Nanobody edits against a YopX domain-containing protein

Target, a YopX protein domain-containing protein from metagenomes: MNNIKFRQAIFLGDEFHHWHYWGFIDGAFIGPETNLSSTSEALKNSQMFTTLLDKNKARIYEGDKVKDWHNDYKAVVVEWDEGWSGFAPFINFTNHHQSDMTEVIGNIYESD

Starting nanobody, numbered sequentially along the chain: EVQLVESGGGLVQAGGSLRLSCVASGITISSHLLAWYRQPPGNERDWVATIFRGMTGYADSVKGRFTVSRDNAKNTLYLQMNSLEPEDTATYYCWDFRNAIWGQGTLVTVSS

Folding the sequences together gives this model.
Amino acid sequence: MNNIKFRQAIFLGDEFHHWHYWGFIDGAFIGPETNLSSTSEALKNSQMFTTLLDKNKARIYEGDKVKDWHNDYKAVVVEWDEGWSGFAPFINFTNHHQSDMTEVIGNIYESD
Amino acid sequence: EVQLVESGGGLVQAGGSLRLSCVASGITISSHLLAWYRQPPGNERDWVATIFRGMTGYADSVKGRFTVSRDNAKNTLYLQMNSLEPEDTATYYCWDFRNAIWGQGTLVTVSS
């Protein structure tokens, strides 16, 4: 399964403008947008698809804000954990059905 | 200084196998988004395979025949190529997205 996918936050000035989706798209591997930023900056602003879907079938990305019943419905940012080689908070779940009961409520760039 | 050095290319009969290596220095590749590309004679470089965070992806033309992997202890990226076809003839390059660098390439020639 070709699931290496990213979204890159694109800014105009200091303000978030839109997402550039890259990685595996339609049978091809598309690179990040580098017209407005260095490759290093583009990668820094890129968030990986976790391969998980929330309860509404929305794709869950690194940097999304999610809530579920495990933490009293408090918002938690999805982030890569180097030690566990997985995405918190999901690396603490025993099966993938728990992301099906999670809700994406925002992300670190678009809050509200 | 970051360097990528490919090796393992050569002449092989159709149906044969080769294992390409890309030794990295100046970086720890376990955390990097890395890819193999190939350039057939007289053509542009084409994406072959990508590896990131334990996930892999492949071009349709090589899926099921090629396997990308990495050995963190040797800081080396591999491409195992099986069931080779004459159309696989190309110079193969490894690519590090974070540093935007290519290796020098290793030539694979597949005879009919």

All structures and binding effects described here were computed, and none was measured.

1. Carrying F52Y and A59I in CDR2, the nanobody was predicted to form a more stable complex than the starting design. Y52 lay against target F6 and M48 just as F52 had, and position 59 made no lasting contact with either side chain. The contacts did not explain the gain, and neither edit could be credited alone. This mutant became the working design.

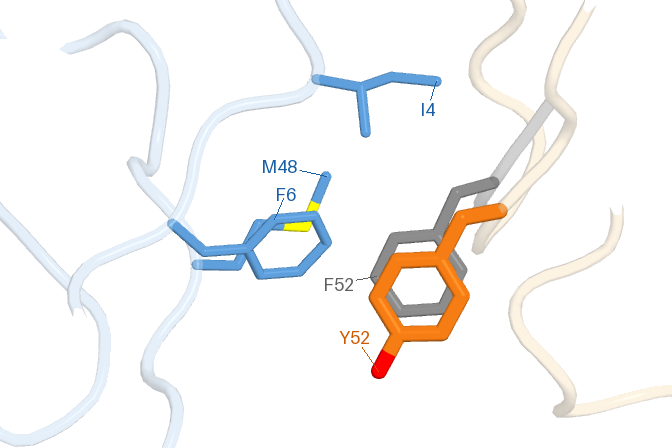
Binder edit F52Y beside target I4, F6 and M48, with the old side chain gray, the new one orange and target residues blue. These views use one predicted model apiece and draw its polar contacts as dashes; the discussion ignores those that don't recur across predictions.

2. Once Y52E and M55I were made in CDR2, the modelled interaction was severely undermined. E52 kept target M48 but lost F6. I55 retained the methionine's partners, target N3, I4 and M48, and added T51, while binder R53 and R98 picked up target M48 and L43, respectively. Replacing a ring with a carboxylate beside nonpolar residues was a plausible cost, although the edits were not separated. Both were dropped.

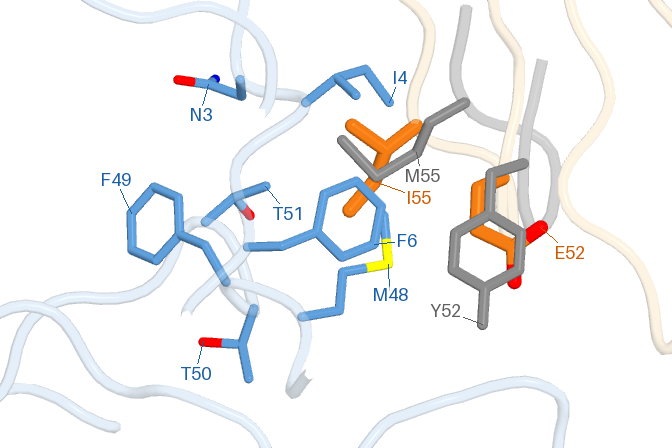
Binder edits Y52E and M55I near target N3, I4, F6, M48 and T51.

3. The predicted binding verdict for Y52F with R53G was much worse, and the mutant could not be placed reliably on the target. In the working design, R53 of CDR2 formed a salt bridge with target E62 and lay against W80, and glycine can do neither. Since F52 had been accommodated in the starting design, suspicion fell on the loss of arginine, though this pair could not establish it. Neither edit was kept.

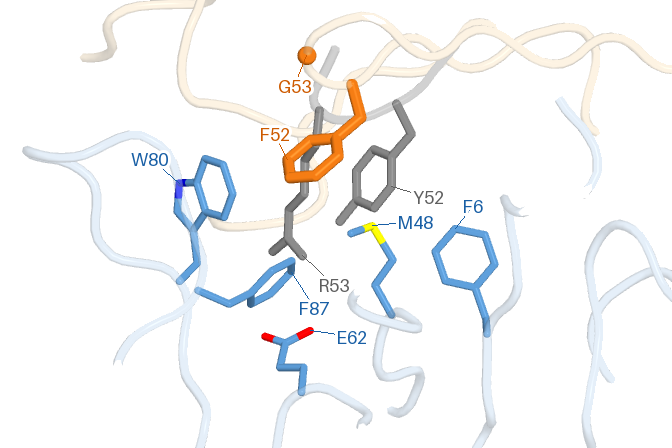
Binder edits Y52F and R53G with target F6, M48, E62, W80 and F87.

4. The L33V mutant was compared with the working design, and its computed binding was far poorer, with no dependable pose. L33 in CDR1 had rested on the strand residues F6 and W22 of the target. Valine is also hydrophobic, but it is shorter and branches next to the backbone, so it probably could not fit against these rings as leucine did. Leucine was retained.

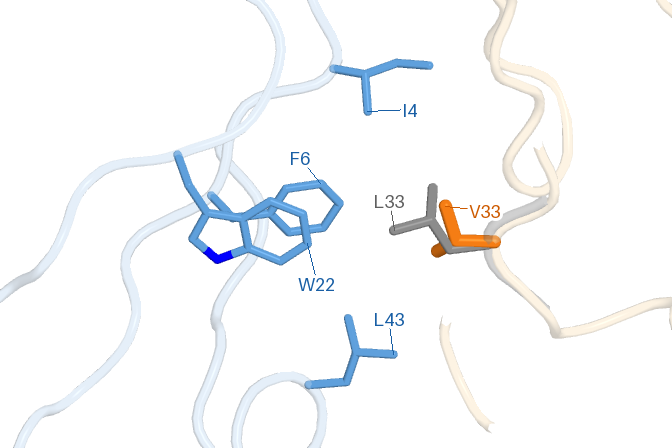
Binder edit L33V, laid onto the earlier design's pose, with target I4, F6, W22 and L43.

5. For R98N in CDR3, predicted affinity improved over the working design. R98 had only grazed S40 and L43 on a target helix, whereas N98 settled against L43. Binder L33 also gained target L43, and binder F97 gained target W22. Exchanging a long, charged side chain for a compact, neutral, polar one may have let the neighbouring hydrophobic residues seat more closely. The edit was carried forward.

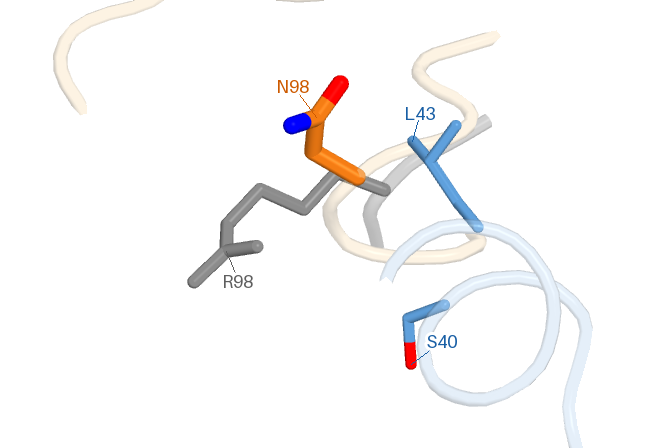
Binder edit R98N beside target S40 and L43.

6. When F97H and N98T were introduced in CDR3, the prediction was a severe impairment of binding, and no trustworthy pose emerged. F97 had lain among target W22, F29 and T39, with N98 against target L43. A smaller, more polar histidine would be expected to suit that largely aromatic patch poorly, but the threonine may also have contributed. The working design was unchanged.

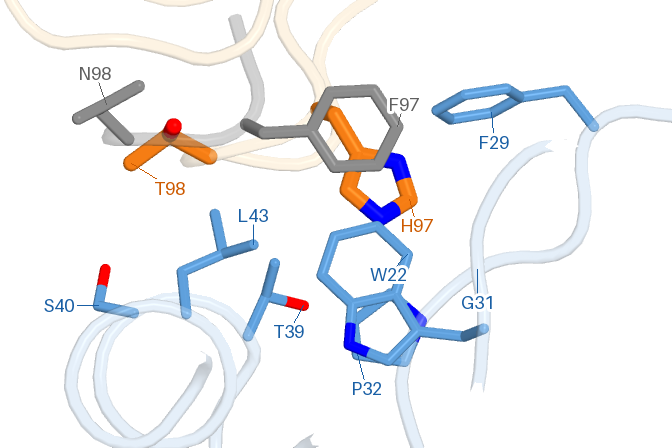
Binder edits F97H and N98T near target W22, F29, T39 and L43.

7. With S31N in CDR1, the modelled complex appeared about as stable as that of the working design. Serine and asparagine alike only brushed E82 in a target loop. The position seemed to lie at the rim of the interface, where one small polar residue served as well as another. The edit was not adopted.

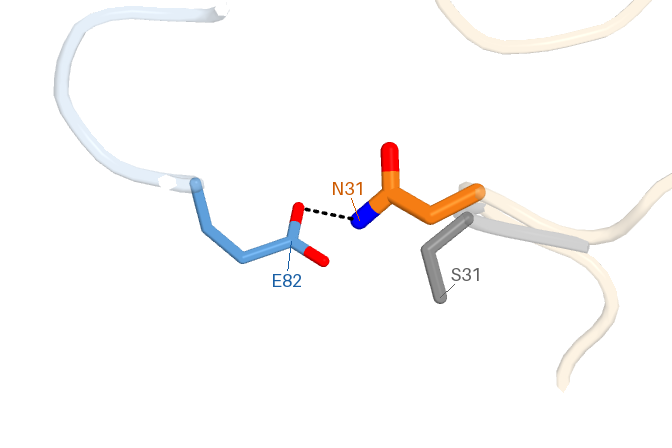
Binder edit S31N beside target E82.

8. After R53Y was made, the predicted interaction was greatly weakened, and the binder had no well-defined position on the target. Tyrosine might in principle have replaced the arginine's packing on target W80, but it has no positive charge to pair with target E62. Bulk and aromaticity were apparently no substitute for the salt bridge. R53 stayed.

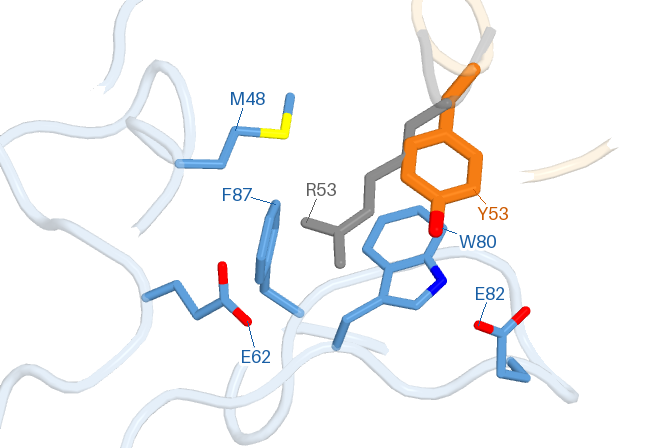
Binder edit R53Y with target M48, E62, W80, E82 and F87.

9. For L33F together with N98L, the computed verdict was a sharp worsening of binding. F33 still met target F6 and W22 but lost L43, while L98 touched L43 as asparagine had. Elsewhere, binder T50 lost target I4, and binder F97 lost target W22 and T39. The added hydrophobic bulk may have disturbed a close fit, though the share of each edit was unknown. Both were discarded.

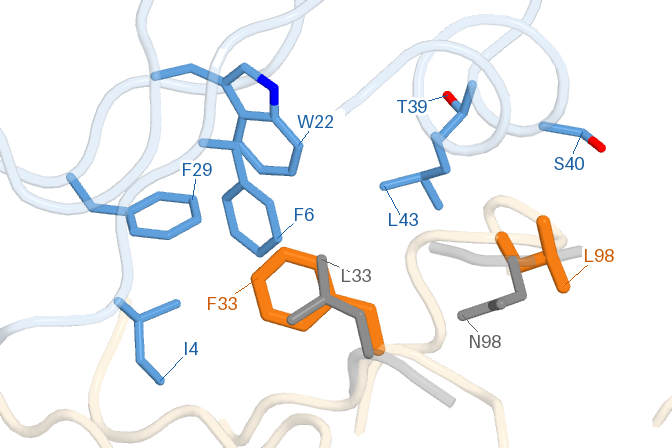
Binder edits L33F and N98L near target F6, W22, T39 and L43.

10. The T50W mutant was judged, by prediction, to bind far less well than the working design. In CDR2, T50 had sat against target I4 and F29. Tryptophan kept I4 but exchanged F29 for F24, and binder M55 lost its contact with target I4. The large indole probably crowded a space better suited to a small side chain. Threonine was kept.

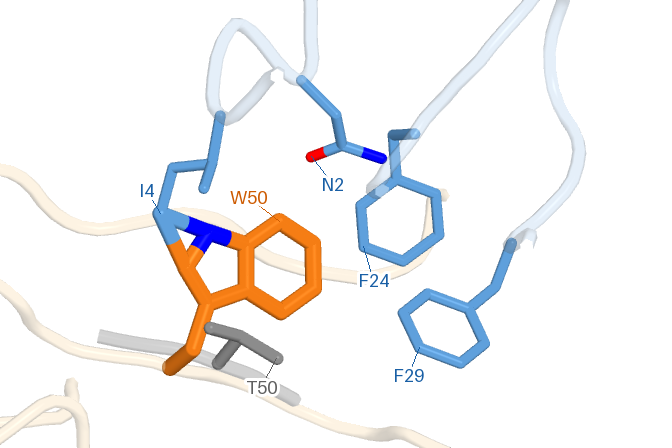
Binder edit T50W with target N2, I4, F24 and F29.

11. With T50M and G57Y in CDR2, expected affinity declined steeply. M50 lay on target F24 and F29 but no longer on I4, and binder F97 lost target W22. Y57, despite its size, only skimmed target N2 and I4, as glycine had. The result was consistent with limited room at position 50, but the tyrosine's part could not be separated. Neither edit was carried forward.

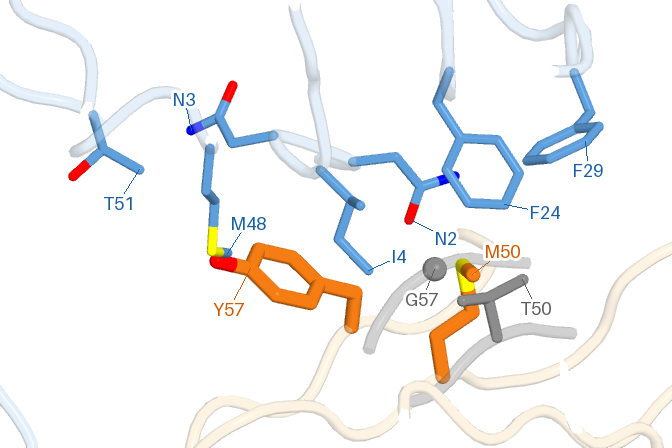
Binder edits T50M and G57Y near target N2, I4, F24 and F29.

12. When R53G was introduced alone, binding was predicted to be heavily impaired, and no reliable pose was found. Glycine removed the side chain that had paired with target E62 and covered W80. This edit was thus sufficient for a loss like that of mutant 3, even with Y52 in place, which supported the view that the arginine anchored CDR2. It was not kept.

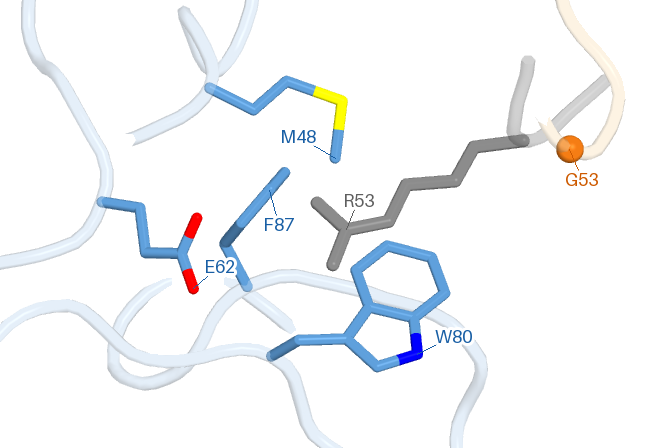
Binder edit R53G with target M48, E62, W80 and F87.

13. Carrying G57T, the complex was computed to be more stable than that of the working design. Glycine had made only glancing contact with target N2 and I4. Threonine hydrogen-bonded to the backbone of N2 and packed against I4 and F24, so its mixed polar and nonpolar character seemed to suit this junction of loop and strand. Binder L33 and F97 also gained target F24, and framework W47 gained target G27. These gains apparently outweighed the loss of binder T50's contact with target I4 and of the backbone hydrogen bond from binder Y58 to target N2. This mutant became the working design.

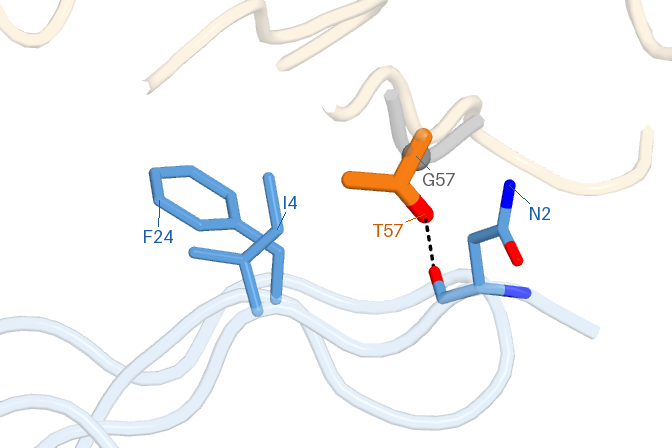
Binder edit G57T with target N2, I4 and F24.

14. Once R53L and A100L were made, the predicted interaction was badly undermined, leaving the pose uncertain. Leucine at 53 offered a nonpolar surface for target W80 but no charge for E62. A100 in CDR3 had been only marginally in touch with target T39 and S40. The earlier results at position 53 made the missing salt bridge a likely cause, while the effect of A100L remained unresolved. Both edits were set aside.

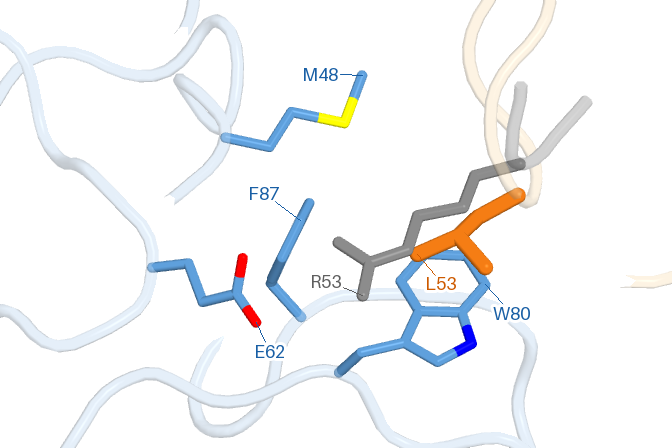
Binder edit R53L with target M48, E62, W80 and F87.

15. The modelled verdict for I59V with F97E was far weaker binding, without a credible pose. I59 had scarcely reached target G27, and valine was a conservative replacement. F97, in contrast, had been nestled among target W22, F24, F29 and T39, where a carboxylate would be costly to bury. F97E was therefore the likelier cause, although it was not tested alone. The working design stood.

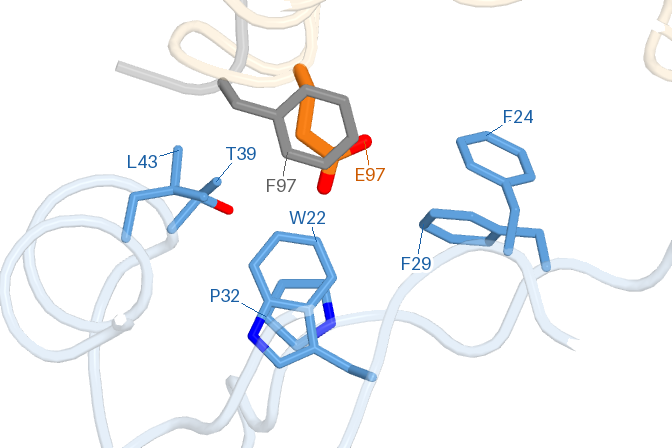
Binder edit F97E with target W22, F24, F29, P32, T39 and L43.

16. The N98L mutant was set against the working design, and its predicted binding was much worse. Asparagine had contacted target L43, whereas leucine also reached W22, P32 and T39, and the pose shifted. Binder L33 left target F6, W22 and F24 for I4 and F29, and binder T50 formed a hydrogen bond to target N2. The leucine appeared to win local packing at the expense of the wider fit, and it may likewise have contributed in mutant 9. N98 was retained.

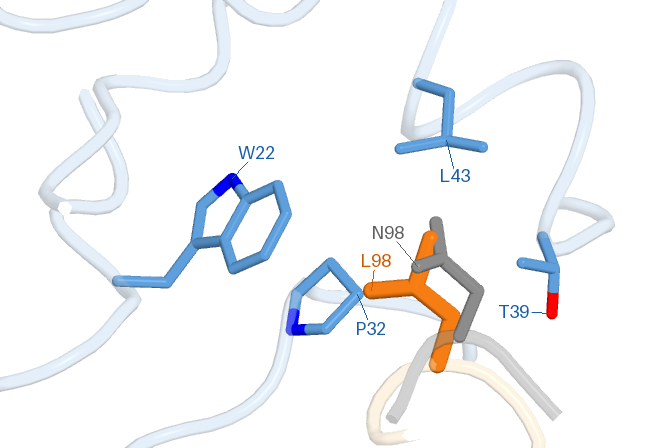
Binder edit N98L, with the old binder laid onto the new pose, beside target W22, P32, T39 and L43.

17. For T56V in CDR2, computed affinity declined from the working design. Threonine had lightly touched target N2, and valine, similar in shape but lacking the hydroxyl, lightly touched I4 instead. Binder T50 regained target I4, but binder L33 lost target F24 and L43, and binder W47 lost target G27. The slight contacts at position 56 did not explain the decline, which may have arisen indirectly through the seating of the loop. The edit was dropped.

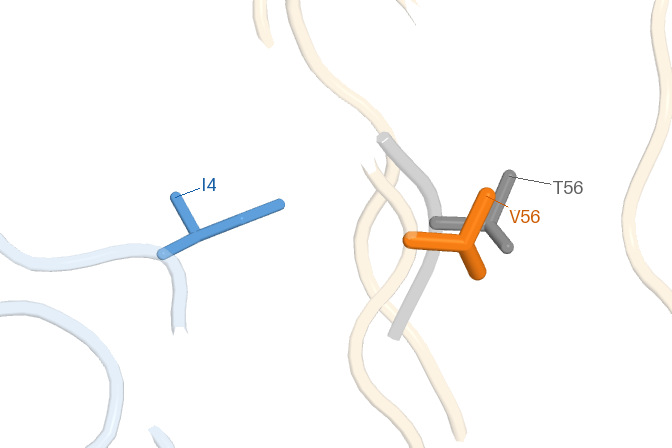
Binder edit T56V beside target I4.

18. When L33I was introduced, the prediction was a large impairment of binding. Isoleucine kept target F6 and W22 but lost F24 and L43. Binder W47 also lost target A28 and F29, and binder W95 lost target T39. New contacts from binder T50 to target I4, and from binder F97 to target P32 and L43, evidently did not compensate. Because isoleucine matches leucine in size and shares valine's branching next to the backbone, shape seemed to matter here. Leucine stayed.

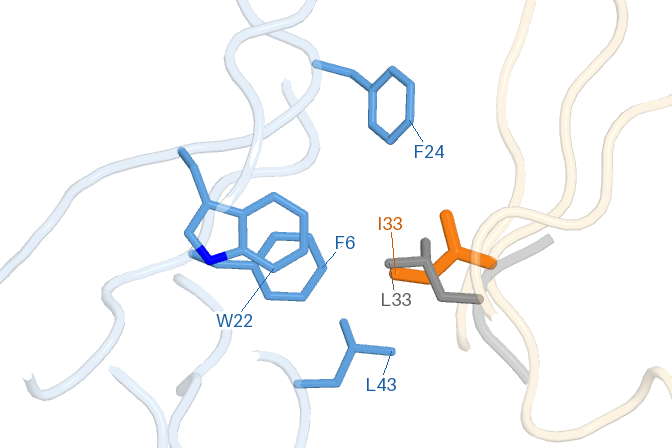
Binder edit L33I with target F6, W22, F24 and L43.

19. Carrying Y52V, the predicted complex appeared far less stable than that of the working design, and its geometry could not be assigned with confidence. Y52 had spanned target I4, F6 and M48, a nonpolar surface that valine was probably too short to cover. Together with the glutamate in mutant 2, this suggested a need for an aromatic ring. The edit was not adopted.

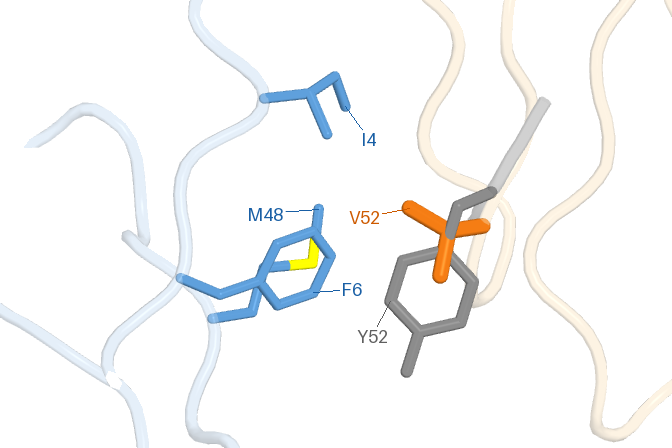
Binder edit Y52V with target I4, F6 and M48.

The best design overall was mutant 13, which combined F52Y, G57T, A59I and R98N. It was predicted to bind far better than the starting nanobody, through a confidently modelled interface.

Final sequence: EVQLVESGGGLVQAGGSLRLSCVASGITISSHLLAWYRQPPGNERDWVATIYRGMTTYIDSVKGRFTVSRDNAKNTLYLQMNSLEPEDTATYYCWDFNNAIWGQGTLVTVSS

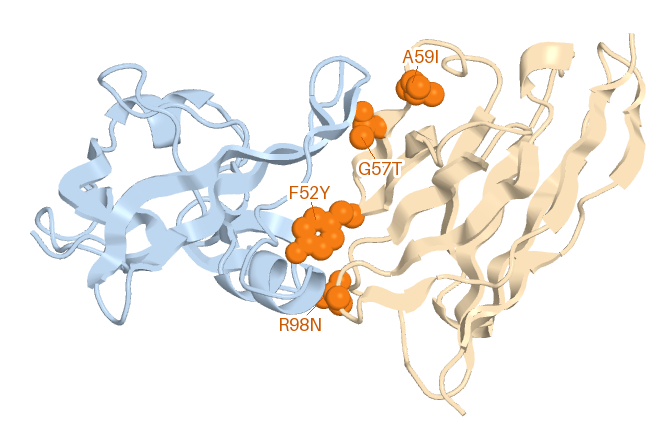
The whole final complex, with the target pale blue, the binder pale orange and side chains that differ from the start shown as orange spheres.

For this target, the predictions favored a closely fitted hydrophobic surface with a charged anchor. Binder L33 and F97 covered the target's aromatic strand residues, F6, W22, F24 and F29, between them, and framework Y37 and W47 added packing on F29. Position 33 did best with leucine specifically, and position 97 with phenylalanine, although its polar replacements were tried only alongside other edits. Position 52 favored an aromatic ring over target I4, F6 and M48, with binder M55 packing nearby. Position 53 called for arginine, paired with target E62 and resting on W80.

Smaller residues were favored around this core: threonine at binder position 50, threonine at 57 to hydrogen-bond to the backbone of target N2, threonine over valine at 56, and asparagine at 98 against target L43. The predictions argued against removing the charge at 53, shortening or rebranching L33, losing the rings at 52 or 97, and placing a bulky residue at 50 or leucine at 98. Extra hydrophobic contacts brought no predicted benefit when they displaced the existing packing.